Engineer: The target is an antibiotic biosynthesis monooxygenase from Desulfuromonadales: MPMLDATIKMTVPPEKRKEVLQTLKAILVLIRREQGCISCNCYVDVENENIIFFNEEWDTSEDLNTHLRSVHFSILIGAMKLLNNEPEIRFNMIASTAGAEAVKAARPREAENLQNY

The starting design is an 84-residue minibinder: MTKEEKELIEDIEAELELLNVMLGFIEQSIERGDIDSVRDYIGEIYKLAATTLKHIKKSGNKEFLKQLEEIKAKLDKLAEKYMN

In silico complex, binder last:
């Protein structure tokens, strides 16, 4: 069940921020319709509005590779060329996932811990 | 309007916006002297324009067609200047 994650971290010059965000907003619609796209989202860092994360989740490596060769990814490359620095691009293979149950499993019950003192 | 018709319109609107964005990438590449990127983008824009035209024909929307024709006119001028 290896899902793939692609993350692009962009530090955008303030004067290019509007153009980059508009481009990313438009491309999200089209990427989400690509074969094997599980999700595609764009996030802005709460502490620095010029740091933007573009995240994609893909069902298979074949679908991701097809996306990397697409016109849609060419547009992402064009947006990344508006930056004054190299973006950080990472590809991760997700071996497993867990939901909210992991939070409960990690949190000891208060009463049980007191009894063990 | 059906879900399929709504999605088609959304795709056309995104495609038209992105075609204009790519024209901007060409202008920026010209300004920095990156002619290889200019030629690559011209090729990519024609590919996206062909997809956009297919979707617009499916929609039957004449206003979308007019917008695409305006974009194509700009693209044809750039192609004449930079593609052989």
């Amino acid at each position: 069940m290896p899902m793939l994650d692609a993350t692009i971290k962009m530090t955008v010059p303030p004067e290019k921020r509007k153009e980059v965000l508009q481009t990313l907003k438009a491309i999200l619609v089209l990427i989400r319709r690509e074969q094997g796209c599980i999700s595609c989202n764009c996030y802005v860092d709460v502490e620095n509005e010029n740091i933007i994360f573009f995240n994609e989740e893909w069902d298979t490596s074949e679908d991701l590779n097809t996306h990397l060769r697409s016109v849609h990814f060419s547009i992402l490359i064009g947006a990344m060329k508006l930056l004054n620095n190299e973006p950080e691009i990472r590809f991760n293979m997700i071996a497993s996932t867990a939901g909210a149950e992991a939070v409960k499993a990690a949190r000891p019950r208060e009463a049980e811990n007191l009894q063990n003192y | 309007m059906t879900k399929e018709e709504k999605e088609l319109i959304e795709d056309i609107e995104a495609e038209l916006e992105l075609l204009n964005v790519m024209l901007g990438f060409i202008e920026q590449s010209i300004e920095r002297g990156d002619i290889d990127s200019v030629r690559d983008y011209i090729g990519e824009i024609y590919k996206l324009a062909a997809t956009t035209l297919k979707h617009i024909k499916k929609s039957g929307n004449k206003e979308f067609l007019k917008q695409l024709e305006e974009i194509k006119a700009k693209l044809d001028k750039l192609a004449e200047k930079y593609m052989n």

Where does it sit?

Analyst: Its first two helices cover a helical, largely nonpolar target surface including Ala26, Leu30, Val71 and Ile75, flanked by Arg33 and Lys81. Structures and binding changes alike are computed, not measured in a laboratory.

Engineer: What would you anticipate from Leu18Tyr in the binder?

Analyst: A large decline in predicted binding. Leu18, on helix 1, nestles against target Ala26, Ile27 and Ile75. With tyrosine, the binder cannot be placed reliably, which suggests the ring is too bulky.

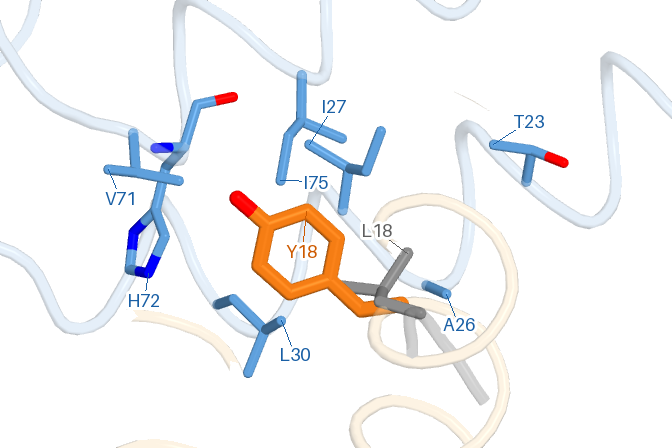
Leu18Tyr, with the old side chain gray, the new one orange, and target residues including Ala26, Ile27 and Ile75 blue. Here and below, any dashes link polar atoms that lie close in one sampled model; the description keeps to bonds found in a majority of the models.

Engineer: Does Leu18Phe with Glu44Leu tighten or loosen the modelled complex?

Analyst: It loosens it greatly, again leaving no dependable pose. Glu44, on helix 2, originally touches target Ser74. The mutations aren't separated, but crowding at position 18 would explain both trials.

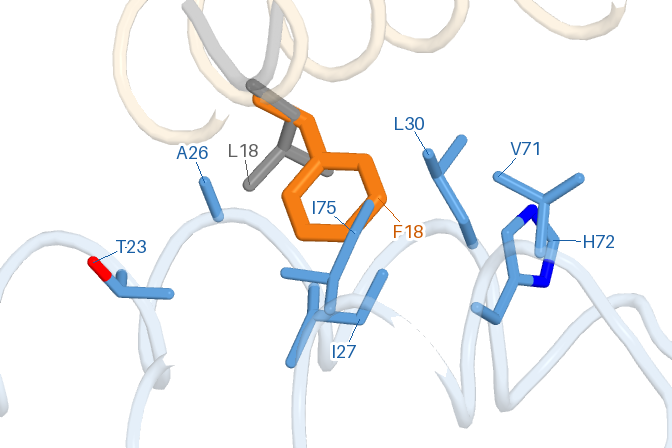
Leu18Phe, laid onto the earlier pose, near target Ala26, Ile27 and Ile75.

Engineer: Is Glu17Ile a tighter or looser binder?

Analyst: Tighter, by prediction, and it becomes the parent sequence. On helix 1, isoleucine keeps glutamate's contact with target Ala26 and adds Gln22, while binder Ala14 reaches target Val29. An uncharged side chain probably suits alanine's methyl group better.

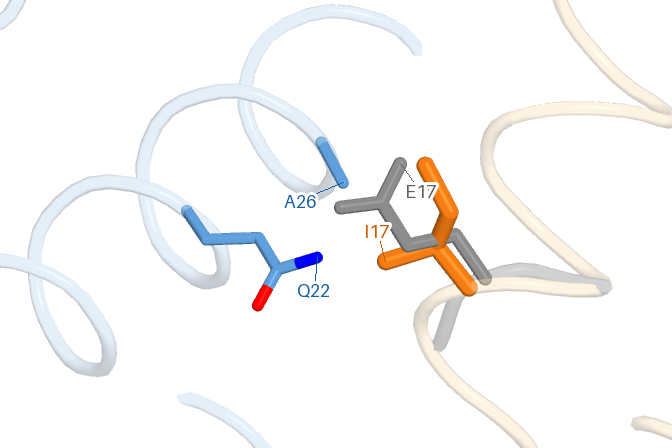
Glu17Ile beside target Gln22 and Ala26.

Engineer: Does Phe25Leu raise, lower or preserve binding?

Analyst: It lowers predicted binding. Phe25, on helix 1, covers target Ile75, Gly78 and Ala79, whereas leucine meets Gly78 and Leu82. Glycine and alanine likely leave a shallow hollow that a broad ring fills better.

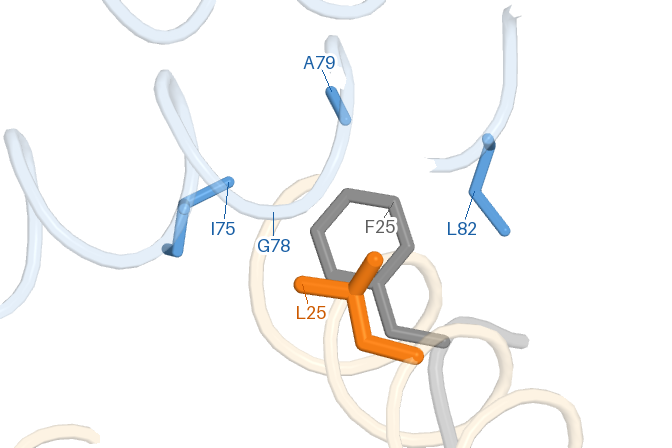
Phe25Leu among target Ile75, Gly78, Ala79 and Leu82.

Engineer: Do Val21Thr and Phe25Gln improve complementarity?

Analyst: No, computed binding worsens sharply. Thr21 trades valine's packing against target Thr23 for a hydrogen bond. Gln25 bonds to the target's Ile75 backbone and touches Gly78, but loses Ala79. These polar contacts apparently cannot replace buried nonpolar surface.

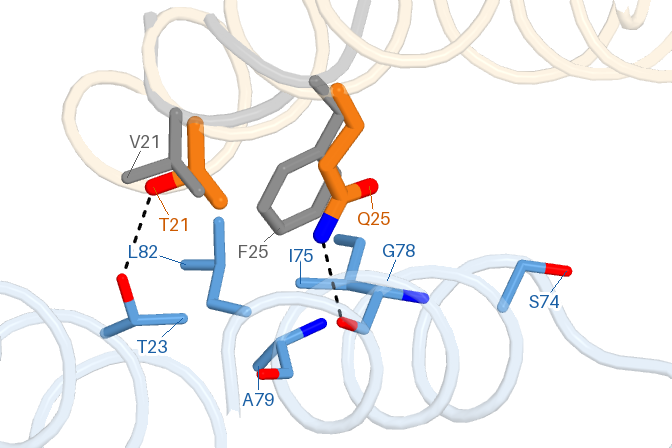
Val21Thr and Phe25Gln with target Thr23, Ile75 and Gly78.

Engineer: What would you expect from Glu7Ile with Leu23Tyr?

Analyst: Essentially no predicted change. Ile7 still leans on target Arg33 without glutamate's salt bridge, so that pairing seems dispensable. Binder position 23 makes no lasting target contact either way.

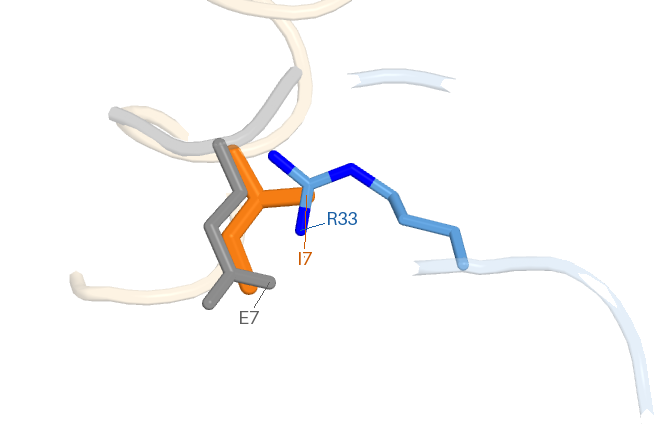
Glu7Ile beside target Arg33.

Engineer: Do Glu31Lys and Glu44Leu tighten or loosen the complex?

Analyst: Neither; modelled binding is about the same. Position 31 stays off the interface. Leu44 still touches target Ser74 but gives up the hydrogen bond to it and this parent's Val71 contact. That tolerance points to Leu18Phe as the earlier problem.

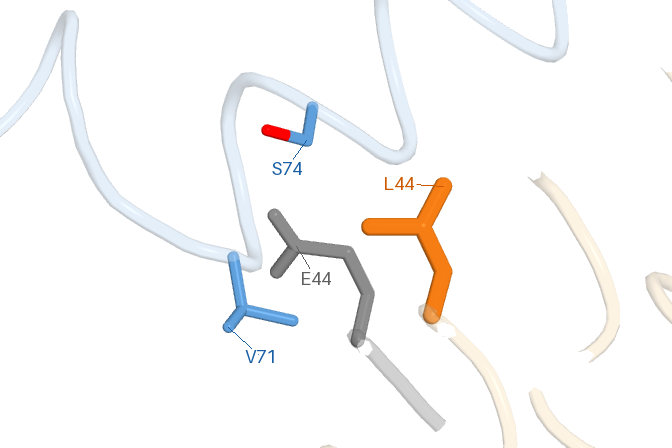
Glu44Leu near target Val71 and Ser74.

Engineer: Is Ile17Tyr with Tyr41Trp tighter or looser than the parent sequence?

Analyst: It is predicted to be tighter, and both mutations carry forward. Tyr17 retains target Gln22 and Ala26 and adds a hydrogen bond to Gln22. On helix 2, Trp41 rests on target Ser74 and Gly78, which tyrosine only grazed. Either ring could be responsible.

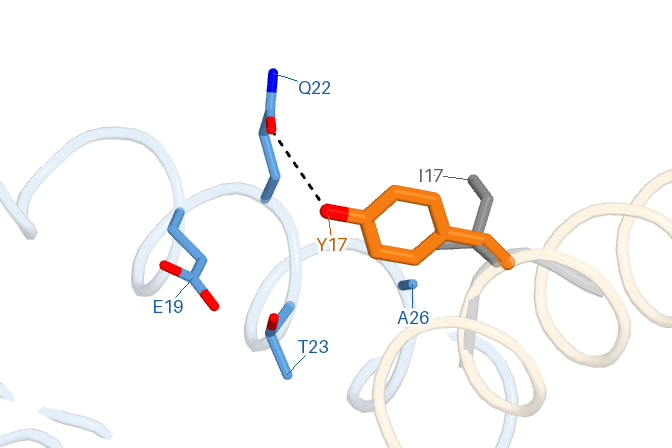
Ile17Tyr with target Gln22, Thr23 and Ala26.

Engineer: Do Asp11Arg and Glu15Asp raise, lower or preserve binding?

Analyst: They lower predicted binding substantially. On helix 1, Arg11 turns a salt bridge with target Arg33 into a meeting of positive charges, and the shorter Asp15 nearly loses target Leu30. Repulsion and poorer packing may both contribute.

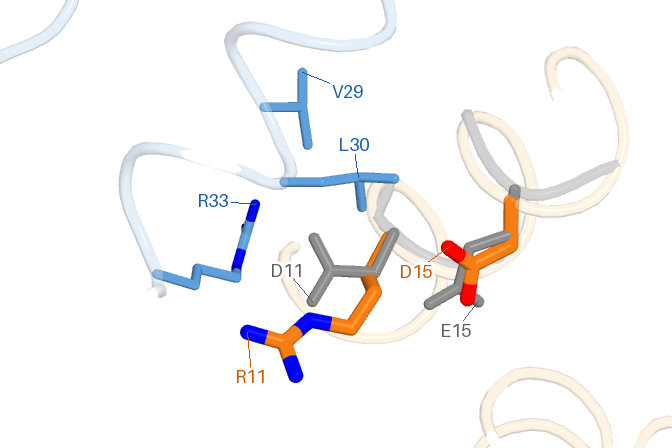
Asp11Arg and Glu15Asp near target Val29, Leu30 and Arg33.

Engineer: Do Asp11Gly, Tyr17Lys and Phe25Arg improve the fit?

Analyst: No, modelled binding is far worse, and the binder shifts. Gly11 loses the bridge to target Arg33, and Lys17 leaves Gln22 and Ala26. Arg25 abandons the nonpolar hollow to pair with target Glu19 and hydrogen-bond to Thr23, apparently too little compensation.

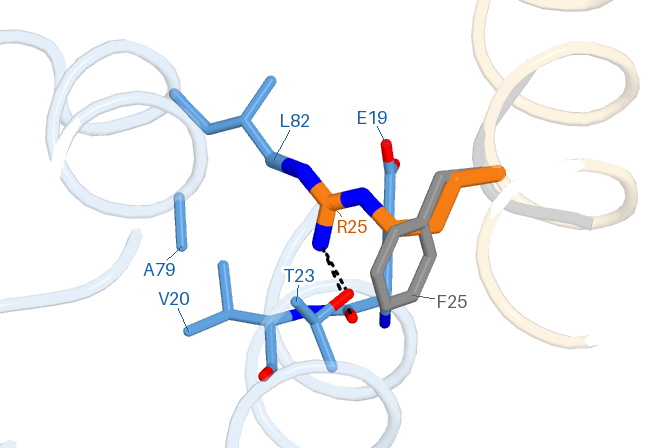
Phe25Arg, with the old binder laid onto the new pose, near target Glu19 and Thr23.

Engineer: What do you anticipate from Ser29Phe, Asp40Phe and Trp41Tyr?

Analyst: A predicted improvement, giving a new parent sequence. Two previously unengaged positions join in: Phe29 on helix 1 lies against target Lys81 and Leu82, and Phe40 on helix 2 against Ser74. The restored Tyr41 keeps tryptophan's contacts with target Ser74 and Gly78 and hydrogen-bonds to their backbones. The wider interface plausibly explains the gain.

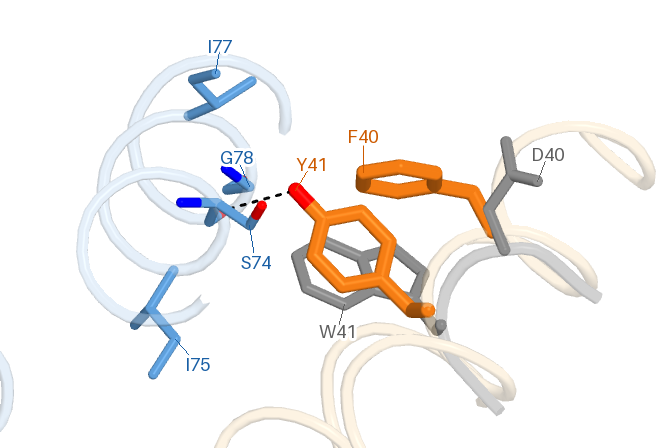
Trp41Tyr and Asp40Phe with target Ser74, Ile77 and Gly78.

Engineer: Does Asp11Thr tighten or loosen the complex?

Analyst: Neither appreciably, in the model. Threonine replaces the salt bridge to target Arg33 with a hydrogen bond and releases Leu30, which binder Leu18 picks up. A negative charge seems optional here.

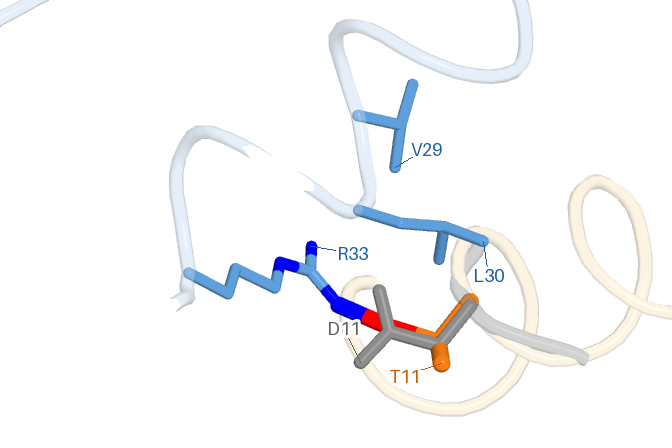
Asp11Thr beside target Leu30 and Arg33.

Engineer: Is Glu7Arg with Ser37Thr tighter or looser?

Analyst: Predicted affinity roughly matches the parent sequence. Thr37, on helix 2, keeps serine's hydrogen bond to target Lys81. Arg7 swaps a salt bridge for a like charge beside target Arg33, perhaps tolerated because it sits at the interface's edge.

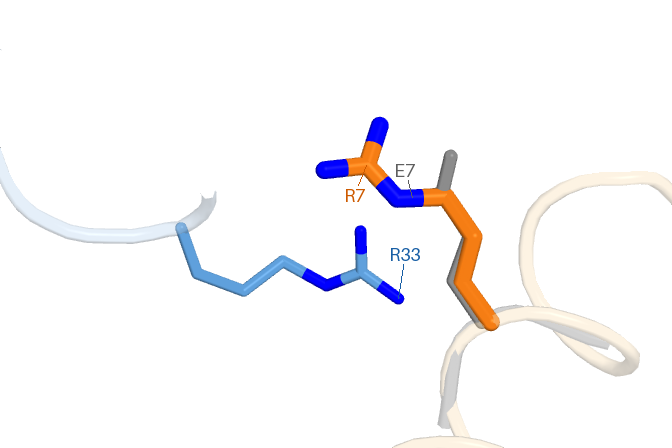
Glu7Arg beside target Arg33.

Engineer: Do Asp11Thr, Glu15Met and Tyr41Phe raise, lower or preserve binding?

Analyst: They preserve computed binding, and the parent sequence stays. Thr11 only brushes target Arg33, while Met15 maintains contact with Leu30. Phe41 still covers target Ser74 and Gly78 without the hydrogen bonds, suggesting tyrosine's hydroxyl is expendable.

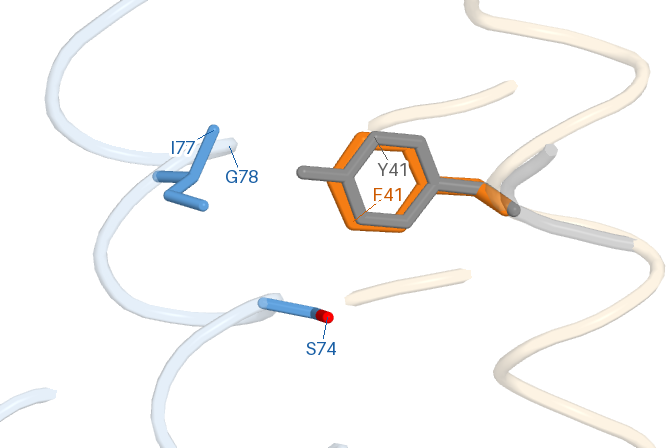
Tyr41Phe with target Ser74, Ile77 and Gly78.

Engineer: Does Phe29Leu improve complementarity?

Analyst: No, predicted binding worsens. Leucine fails to hold target Lys81 and Leu82, and binder Phe25 loses target Ile75 and Ala79. The ring at 29 may both supply contact and steady its neighbour.

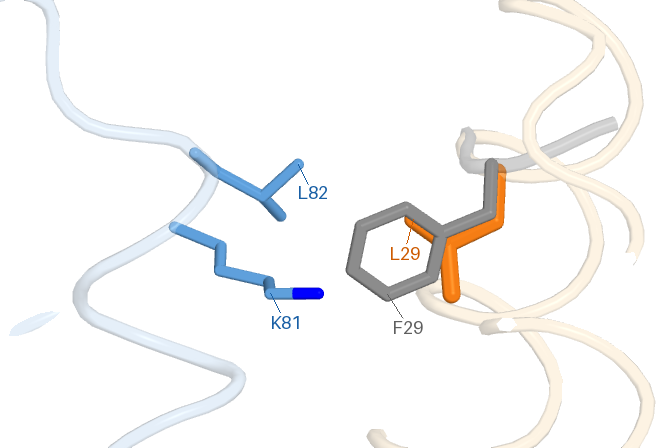
Phe29Leu near target Lys81 and Leu82.

Engineer: What would you expect from Phe25Val with Phe40Ala?

Analyst: A steep predicted decline. Val25 keeps target Leu82 but loses Ile75, Gly78 and Ala79, and Ala40 no longer reaches Ser74. Both side chains are probably too small, though their effects aren't separated.

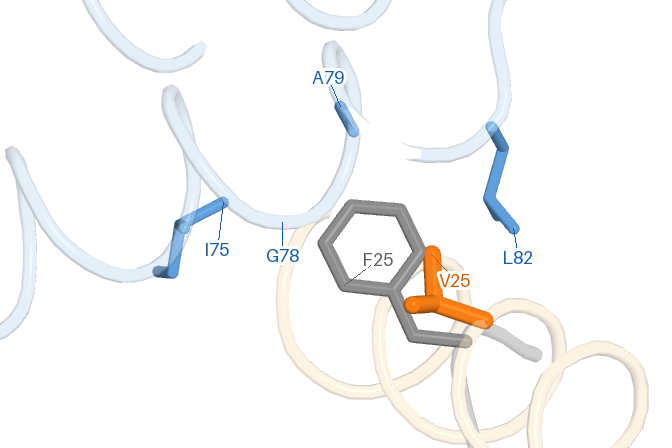
Phe25Val among target Ile75, Gly78, Ala79 and Leu82.

Engineer: Which design ranks best overall?

Analyst: The one carrying Glu17Tyr, Ser29Phe and Asp40Phe relative to the start: MTKEEKELIEDIEAELYLLNVMLGFIEQFIERGDIDSVRFYIGEIYKLAATTLKHIKKSGNKEFLKQLEEIKAKLDKLAEKYMN

It is predicted to bind far better than the starting design, with a confidently modelled interface.

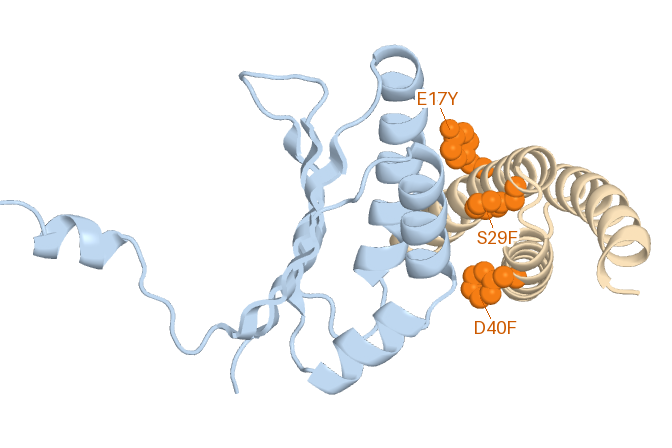
The final complex, with the target pale blue, the binder pale orange, and side chains that differ from the start as orange spheres.

Engineer: What does this target want from a binder?

Analyst: The predictions favor nonpolar packing matched to the available space. At the centre, that means Leu18 against target Ala26, Ile27 and Ile75, and Phe25 over target Gly78 and Ala79. Around them, they favor aromatics: Phe29 against target Lys81 and Leu82 and, on evidence from combined mutations only, Tyr17 by target Gln22 and rings at 40 and 41 by target Ser74.

Individual polar contacts from binder positions 7, 11, 41 and 44 look negotiable. The predictions argue against rings at 18, smaller or polar residues at 25, leucine at 29 and, less certainly, a positive charge at 11 facing target Arg33.